# Shaping a minibinder against a MerR family regulator

The target is a bacterial transcriptional regulator of the MerR family, or possibly one domain of it. Its binding site spans helices and neighbouring strands.

Target sequence: MITDKAFFTIGTASTILNLHPRTLRIYEKEGLFSPERKGAWRYYSVNDLDWIKCIRIMIHERGINTSSIRKLLEHMACWKIVDCPPEKRKMCTAHLASNFSLKWV

Starting binder, 76 residues: DEEEEIVELFLLHGRYIIEFYGEGGPVSESIESKMAKKVRKKMKDYENMSDEEKDRVQMSLLKEFMELVKEDLEKQ

Initially, the binder's first helix lies against target I2, F7, F8, I16 and V46, while its third helix meets target T9, T12, T15, W41 and Y43. All structures and binding effects here are computed, not measured. Each candidate mutates the running best, and its mutations carry forward only if it takes that place.

## 1. D51T and L62A

The predicted interface after D51T and L62A is far less stable. In helix 3, binder D51 originally touches target W41 and hydrogen-bonds to target Y43, while binder L62 rests against target T15 and I16. The candidate cannot be placed reliably, and the two effects cannot be separated.

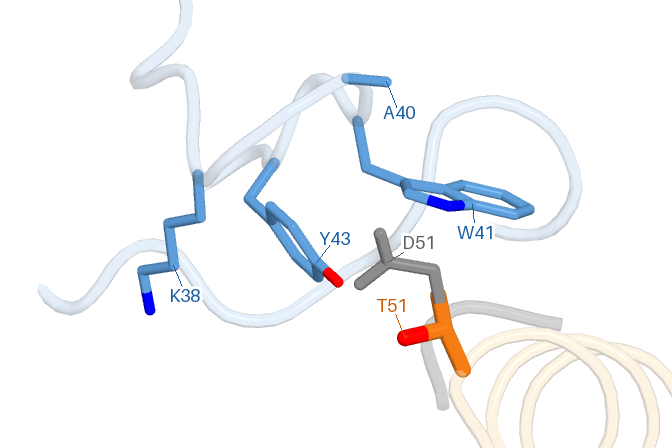
D51T is shown near target W41 and Y43, with the old side chain gray, the new one orange and target residues blue. Only one of the repeated predictions is pictured each time, with dashes for its possible hydrogen bonds; the description keeps to bonds found in a majority of the models.

## 2. H13G, Y16I and M59Q

When H13G, Y16I and M59Q are introduced, the modelled complex is tighter. In helix 1, glycine largely gives up the histidine's packing against target F8 and I16. Binder position 16 trades contact with target V46 and a hydrogen bond to target D50 for packing against target I16, L49 and K53. In helix 3, Q59 adds a hydrogen bond to target T15.

An aliphatic group in a nonpolar patch and an amide beside a hydroxyl both plausibly help, though neither is isolated. All three mutations enter the running best.

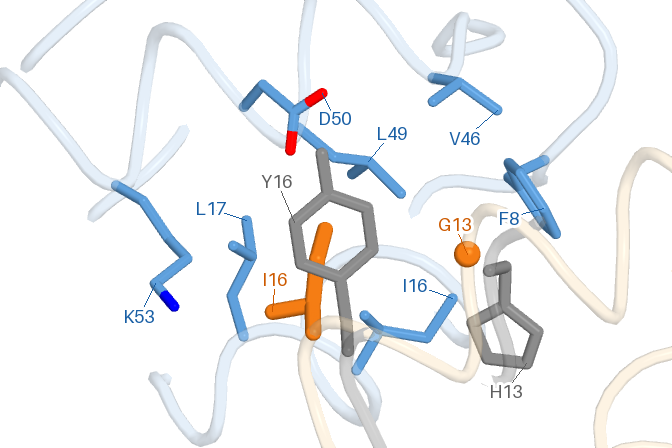
Y16I and H13G appear with target F8, I16, V46, L49, D50 and K53.

## 3. D55I

After D55I, the binder shows a large predicted loss in affinity. Isoleucine preserves this helix 3 position's packing against target T9 and W41 but cannot hydrogen-bond to the threonine. Binder Q58 also loses some packing, suggesting that the bond helps seat the helix.

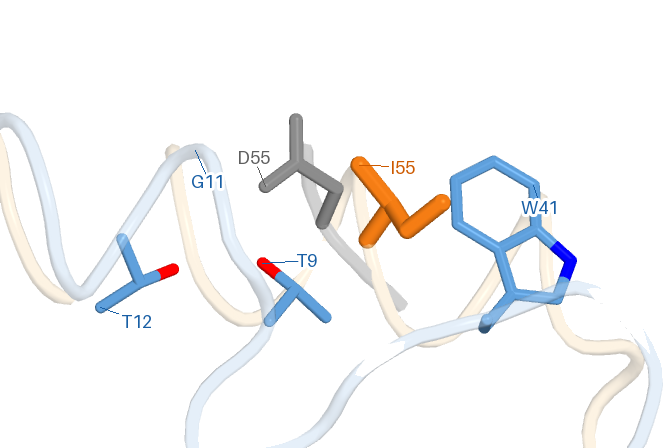
D55I is shown beside target T9, T12 and W41.

## 4. L9M, L12M and D51T

With L9M, L12M and D51T, the binder is expected to bind far more loosely. The original helix 1 leucines cover target I2, F7 and V46, and binder D51 bonds to target Y43. No dependable binding geometry emerges. D51T, shared with candidate 1, is a suspect, but the methionines may contribute.

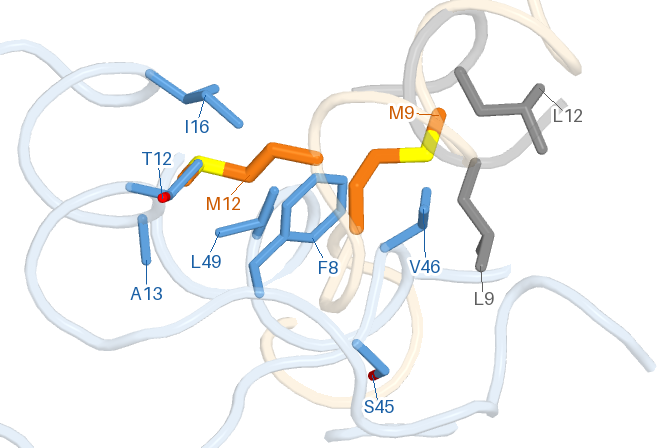
L9M and L12M are laid onto the earlier design's pose near target F8, I16 and V46.

## 5. D51L and Q59T

The computed interface after D51L and Q59T is much less stable. Leucine still meets target W41 but cannot bond to target Y43. The shorter threonine loses the bond to target T15 and only grazes target T12. Either missing hydrogen bond could explain the decline.

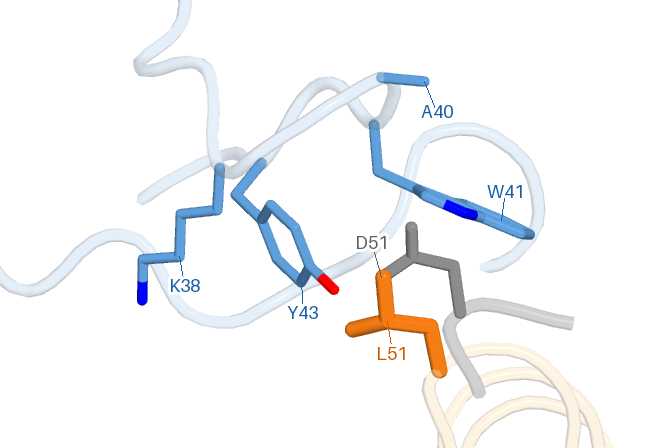
D51L appears with target K38, W41 and Y43.

## 6. E3L and F10M

When E3L and F10M are introduced into helix 1, the predicted complex is tighter. Binder position 3 has no lasting target contact in either form. Methionine keeps the phenylalanine's contact with target F7 but not F8, and binder F20 gains contact with target L17 while helix 3 loses some interactions. These contacts do not readily explain the gain. Both mutations carry forward.

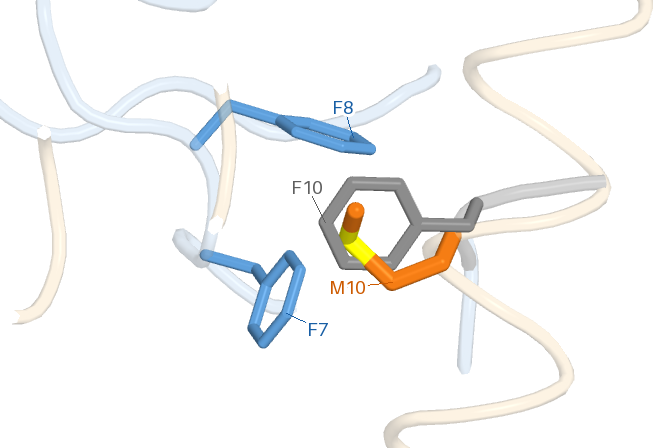
F10M is shown against target F7 and F8.

## 7. K54R and D55S

After K54R and D55S, predicted affinity roughly matches the running best. Binder position 54 stays at the interface's margin. Serine loses contact with target W41 but preserves the hydrogen bond to target T9. Compared with D55I, this suggests that the bond matters more than charge or packing.

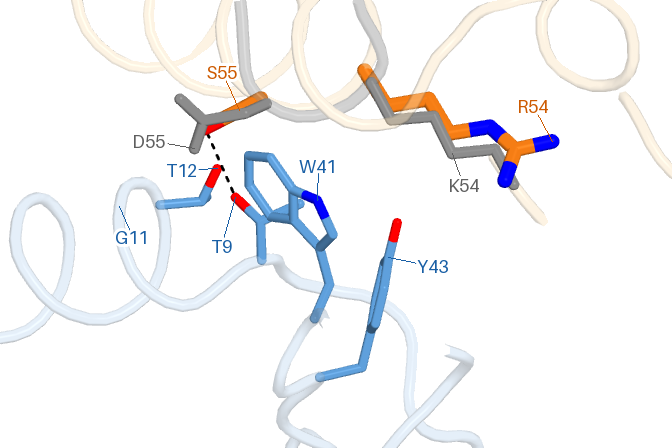
D55S and K54R appear near target T9, W41 and Y43.

## 8. K54Y and Q58T

With K54Y and Q58T in helix 3, the binder is predicted to bind more loosely. Tyrosine adds packing and a hydrogen bond to the backbone of target F7. Threonine keeps the glutamine's bond to target T12 but loses its backbone bonding along the target's F7–T9 strand. The shorter reach probably costs more than the tyrosine supplies.

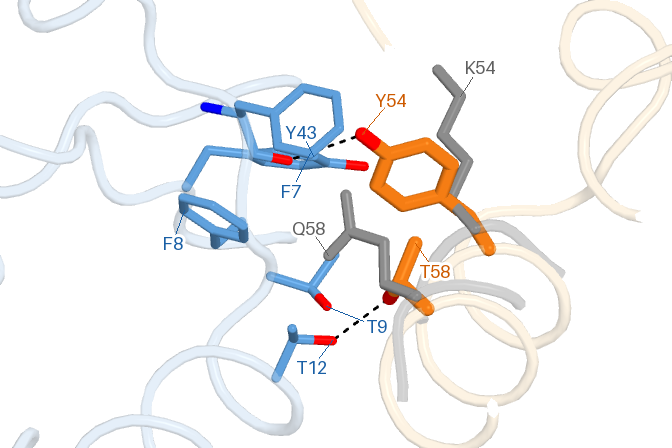
Q58T and K54Y are shown with target F7, F8, T9, T12 and Y43.

## 9. F20V

The modelled interface after F20V is more stable. This helix 1 position keeps contact with target L17 and exchanges target N18 for K53, while binder I17 gains contact with target T15. The compact valine may let the helix settle closer. F20V joins the running best.

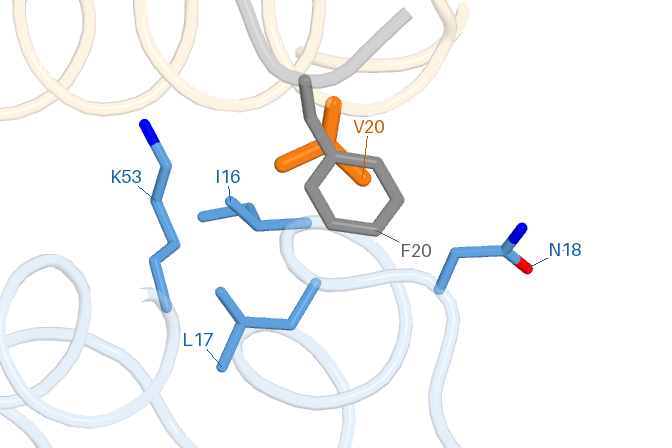
F20V appears beside target L17, N18 and K53.

## 10. D55W

When D55W is introduced, the predicted complex is far weaker. Tryptophan lies against target F7 and Y43, abandoning target T9 and W41, and contacts shift along both helices. The bulky ring apparently disturbs the binding geometry as well as removing a hydrogen bond.

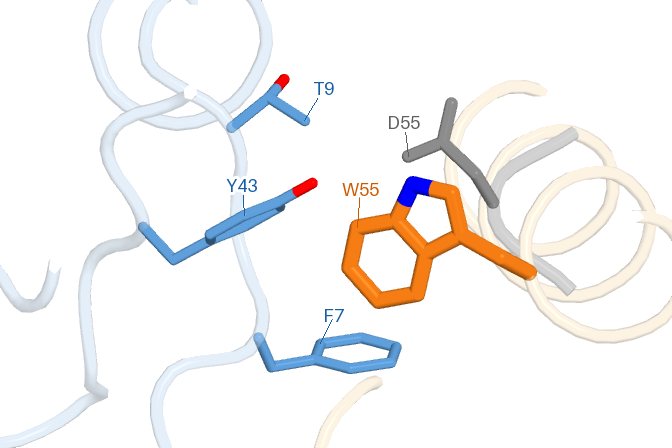
D55W is shown near target F7, T9 and Y43, with the old binder laid onto the new pose.

## 11. G13V, I17V and Y21N

After G13V, I17V and Y21N in helix 1, computed affinity falls. Binder V13 packs more fully against target F8 and I16, but binder V17 no longer reaches target T15. Asparagine loses the tyrosine's bond to the target T15 backbone and its packing against target N18. Added bulk at binder position 13 may displace the helix, although the lost contacts could equally be responsible.

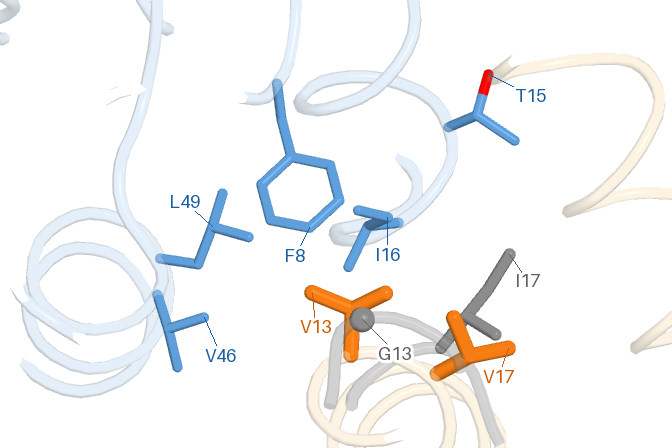
G13V and I17V appear with target F8, T15 and I16.

## 12. D1S

With D1S, the binder is expected to bind about as before. Neither residue at the binder's amino terminus holds a target contact, which probably explains the indifference.

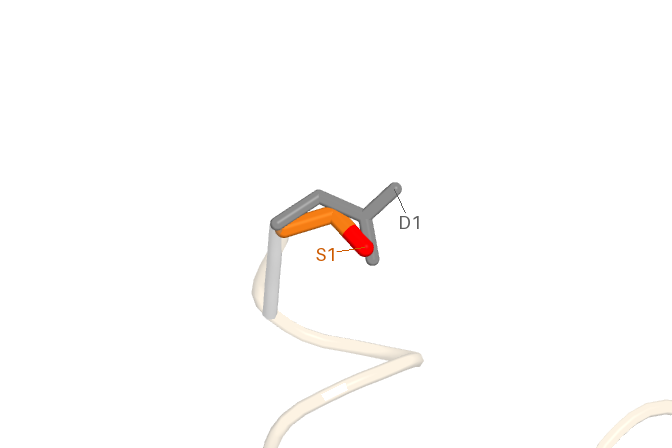
D1S is shown with no target residue close enough to draw.

## 13. E2S and E74A

The predicted interface after E2S and E74A is about as stable as before. These positions, in helices 1 and 3, make no persistent target contact. A salt bridge appears between binder D1 and target K5 without evident benefit.

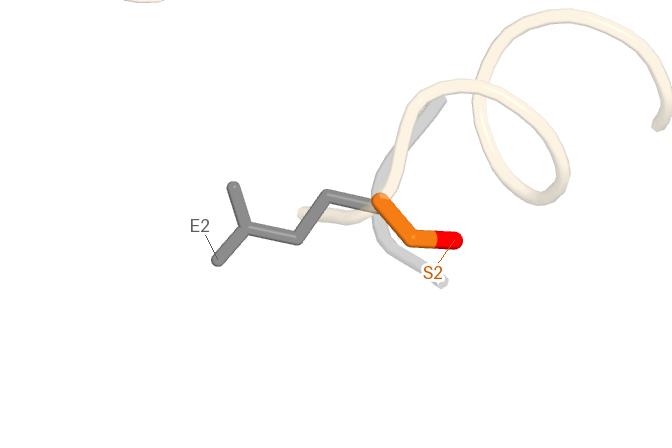
E2S appears with no target residue in drawing range.

## 14. D1S and Y21N

When D1S and Y21N are introduced, the modelled complex is essentially no different in strength. The terminus stays free, while asparagine loses the bond to the target T15 backbone and only brushes target N18. That bond seems dispensable, pointing toward G13V or I17V as the liability in candidate 11.

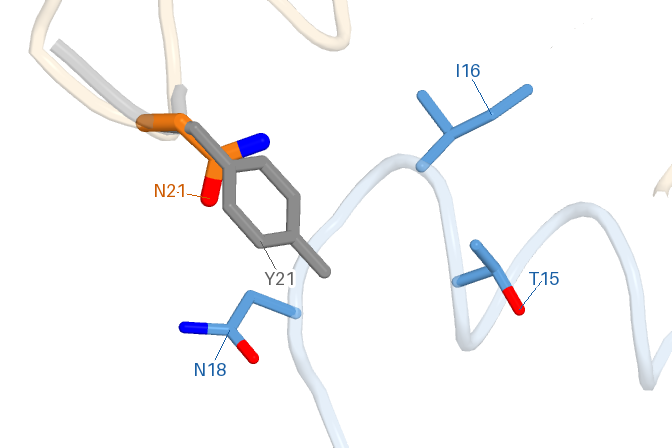
Y21N is shown near target T15, I16 and N18.

## 15. L9F, Y21F and K54L

After L9F, Y21F and K54L, the binder shows a predicted loss in affinity. Binder F9 retains target I2 and F7 and adds target K5, binder F21 loses the backbone bond, and binder L54 packs against target T9 and Y43. Since that bond appears dispensable, the larger F9 or the lost lysine is the likelier cause, though the contacts do not settle it.

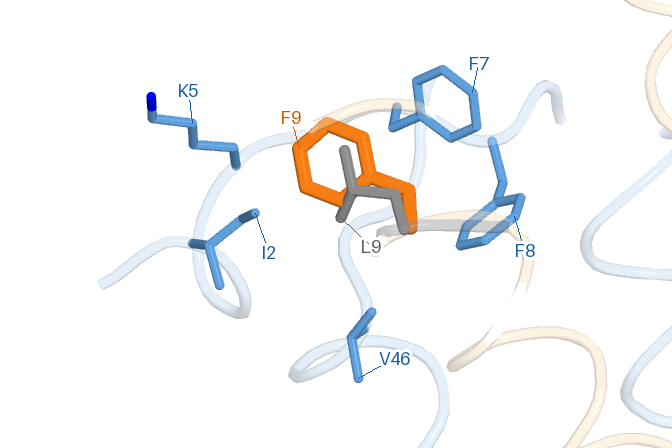
L9F appears among target I2, K5 and F7.

## 16. K44G and E52R

With K44G and E52R, the binder is predicted to bind much as before. Binder position 44 occupies a loop without steady target contact. In helix 3, arginine makes less contact with target W41 than glutamate does, apparently at little cost.

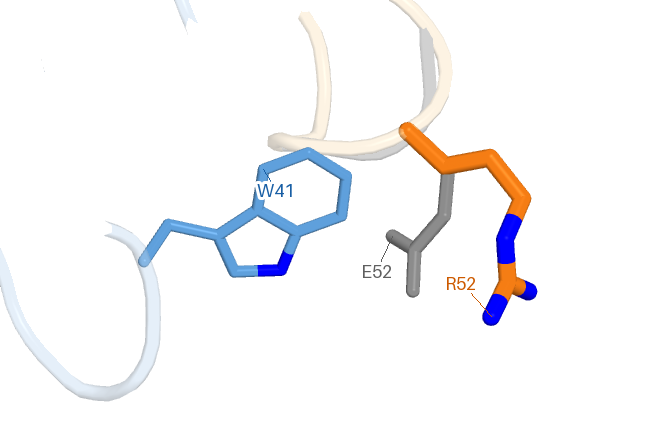
E52R is shown beside target W41.

## 17. E52K

The computed interface after E52K is about equally stable. Lysine also merely skims target W41, suggesting that neither the glutamate's packing nor its negative charge is important.

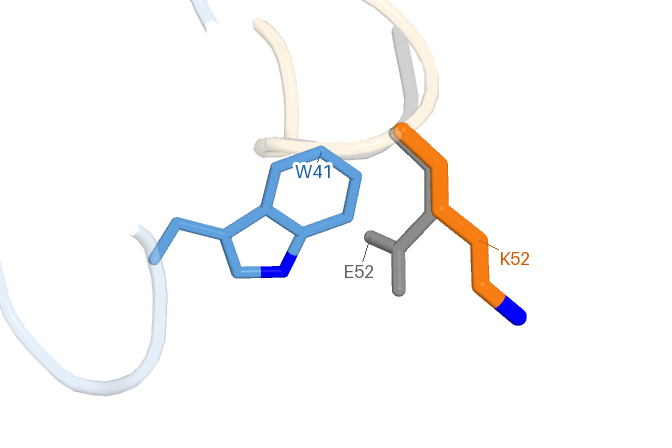
E52K appears next to target W41.

## 18. Y21F and D51H

When Y21F and D51H are introduced, the predicted complex is about as tight. Phenylalanine keeps contact with target N18 but lacks the backbone bond. Histidine retains both the packing against target W41 and the hydrogen bond to target Y43. Leucine cannot form that bond and threonine may be too short, which would fit the earlier losses.

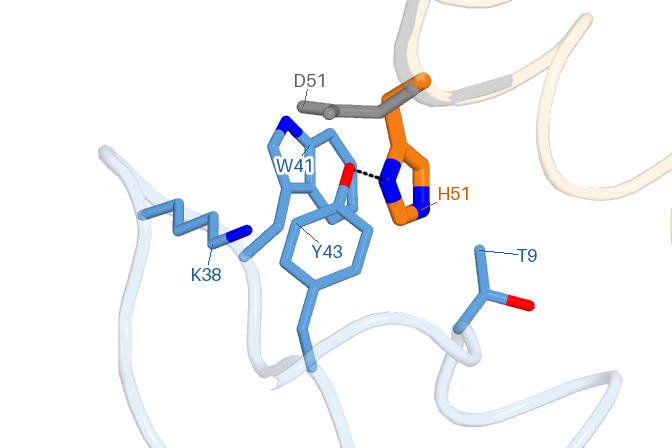
D51H is shown with target T9, W41 and Y43.

## 19. Y21H and L62Y

After Y21H and L62Y, modelled affinity is on a par with the running best. Histidine bonds to the backbone of target I16 as well as T15. Binder Y62 extends the leucine's contact with target I16 to target F8 and T12, while binder I17 loses target T15. The gains and loss may offset one another.

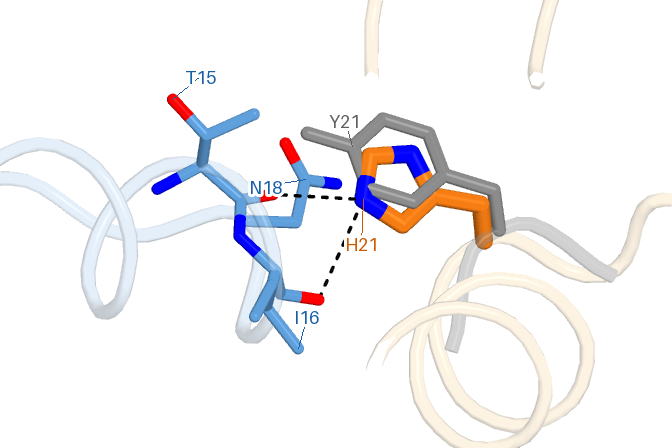
Y21H appears beside target T15, I16 and N18.

## What this target wants from a binder

The overall best is candidate 9, which carries E3L, F10M, H13G, Y16I, F20V and M59Q and is predicted to bind far better than the starting design.

Final sequence: DELEEIVELMLLGGRIIIEVYGEGGPVSESIESKMAKKVRKKMKDYENMSDEEKDRVQQSLLKEFMELVKEDLEKQ

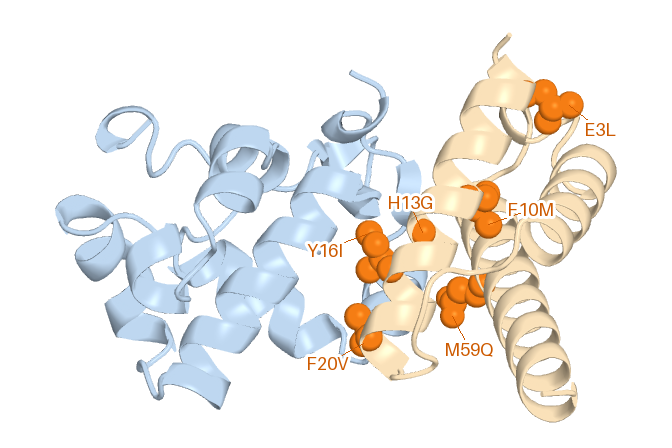
The final complex shows the target in pale blue and the binder in pale orange, with side chains that differ from the start as orange spheres.

Along binder helix 1, the predictions favor modestly sized nonpolar side chains. Binder I6, L9 and M10 cover target F7, and binder I16, I17 and V20 cover the patch around target I16, L17 and L49. Binder E5 and E19 flank these with salt bridges to target K5 and K53. Glycine may suit binder position 13, but only at position 20 is the benefit of a smaller residue isolated.

Along helix 3, they favor hydrogen-bonding groups of suitable reach: aspartate or histidine at 51 for target Y43, aspartate or serine at 55 for target T9, and glutamines at 58 and 59 for the target's strand backbone, T12 and T15.

Binder positions 1, 2, 21, 44, 52 and 74 appear tolerant. The predictions most clearly disfavor bulky hydrophobic residues at binder position 55. With less certainty, they argue against leucine or threonine at 51, shortening either glutamine, and adding bulk at 9 or 13.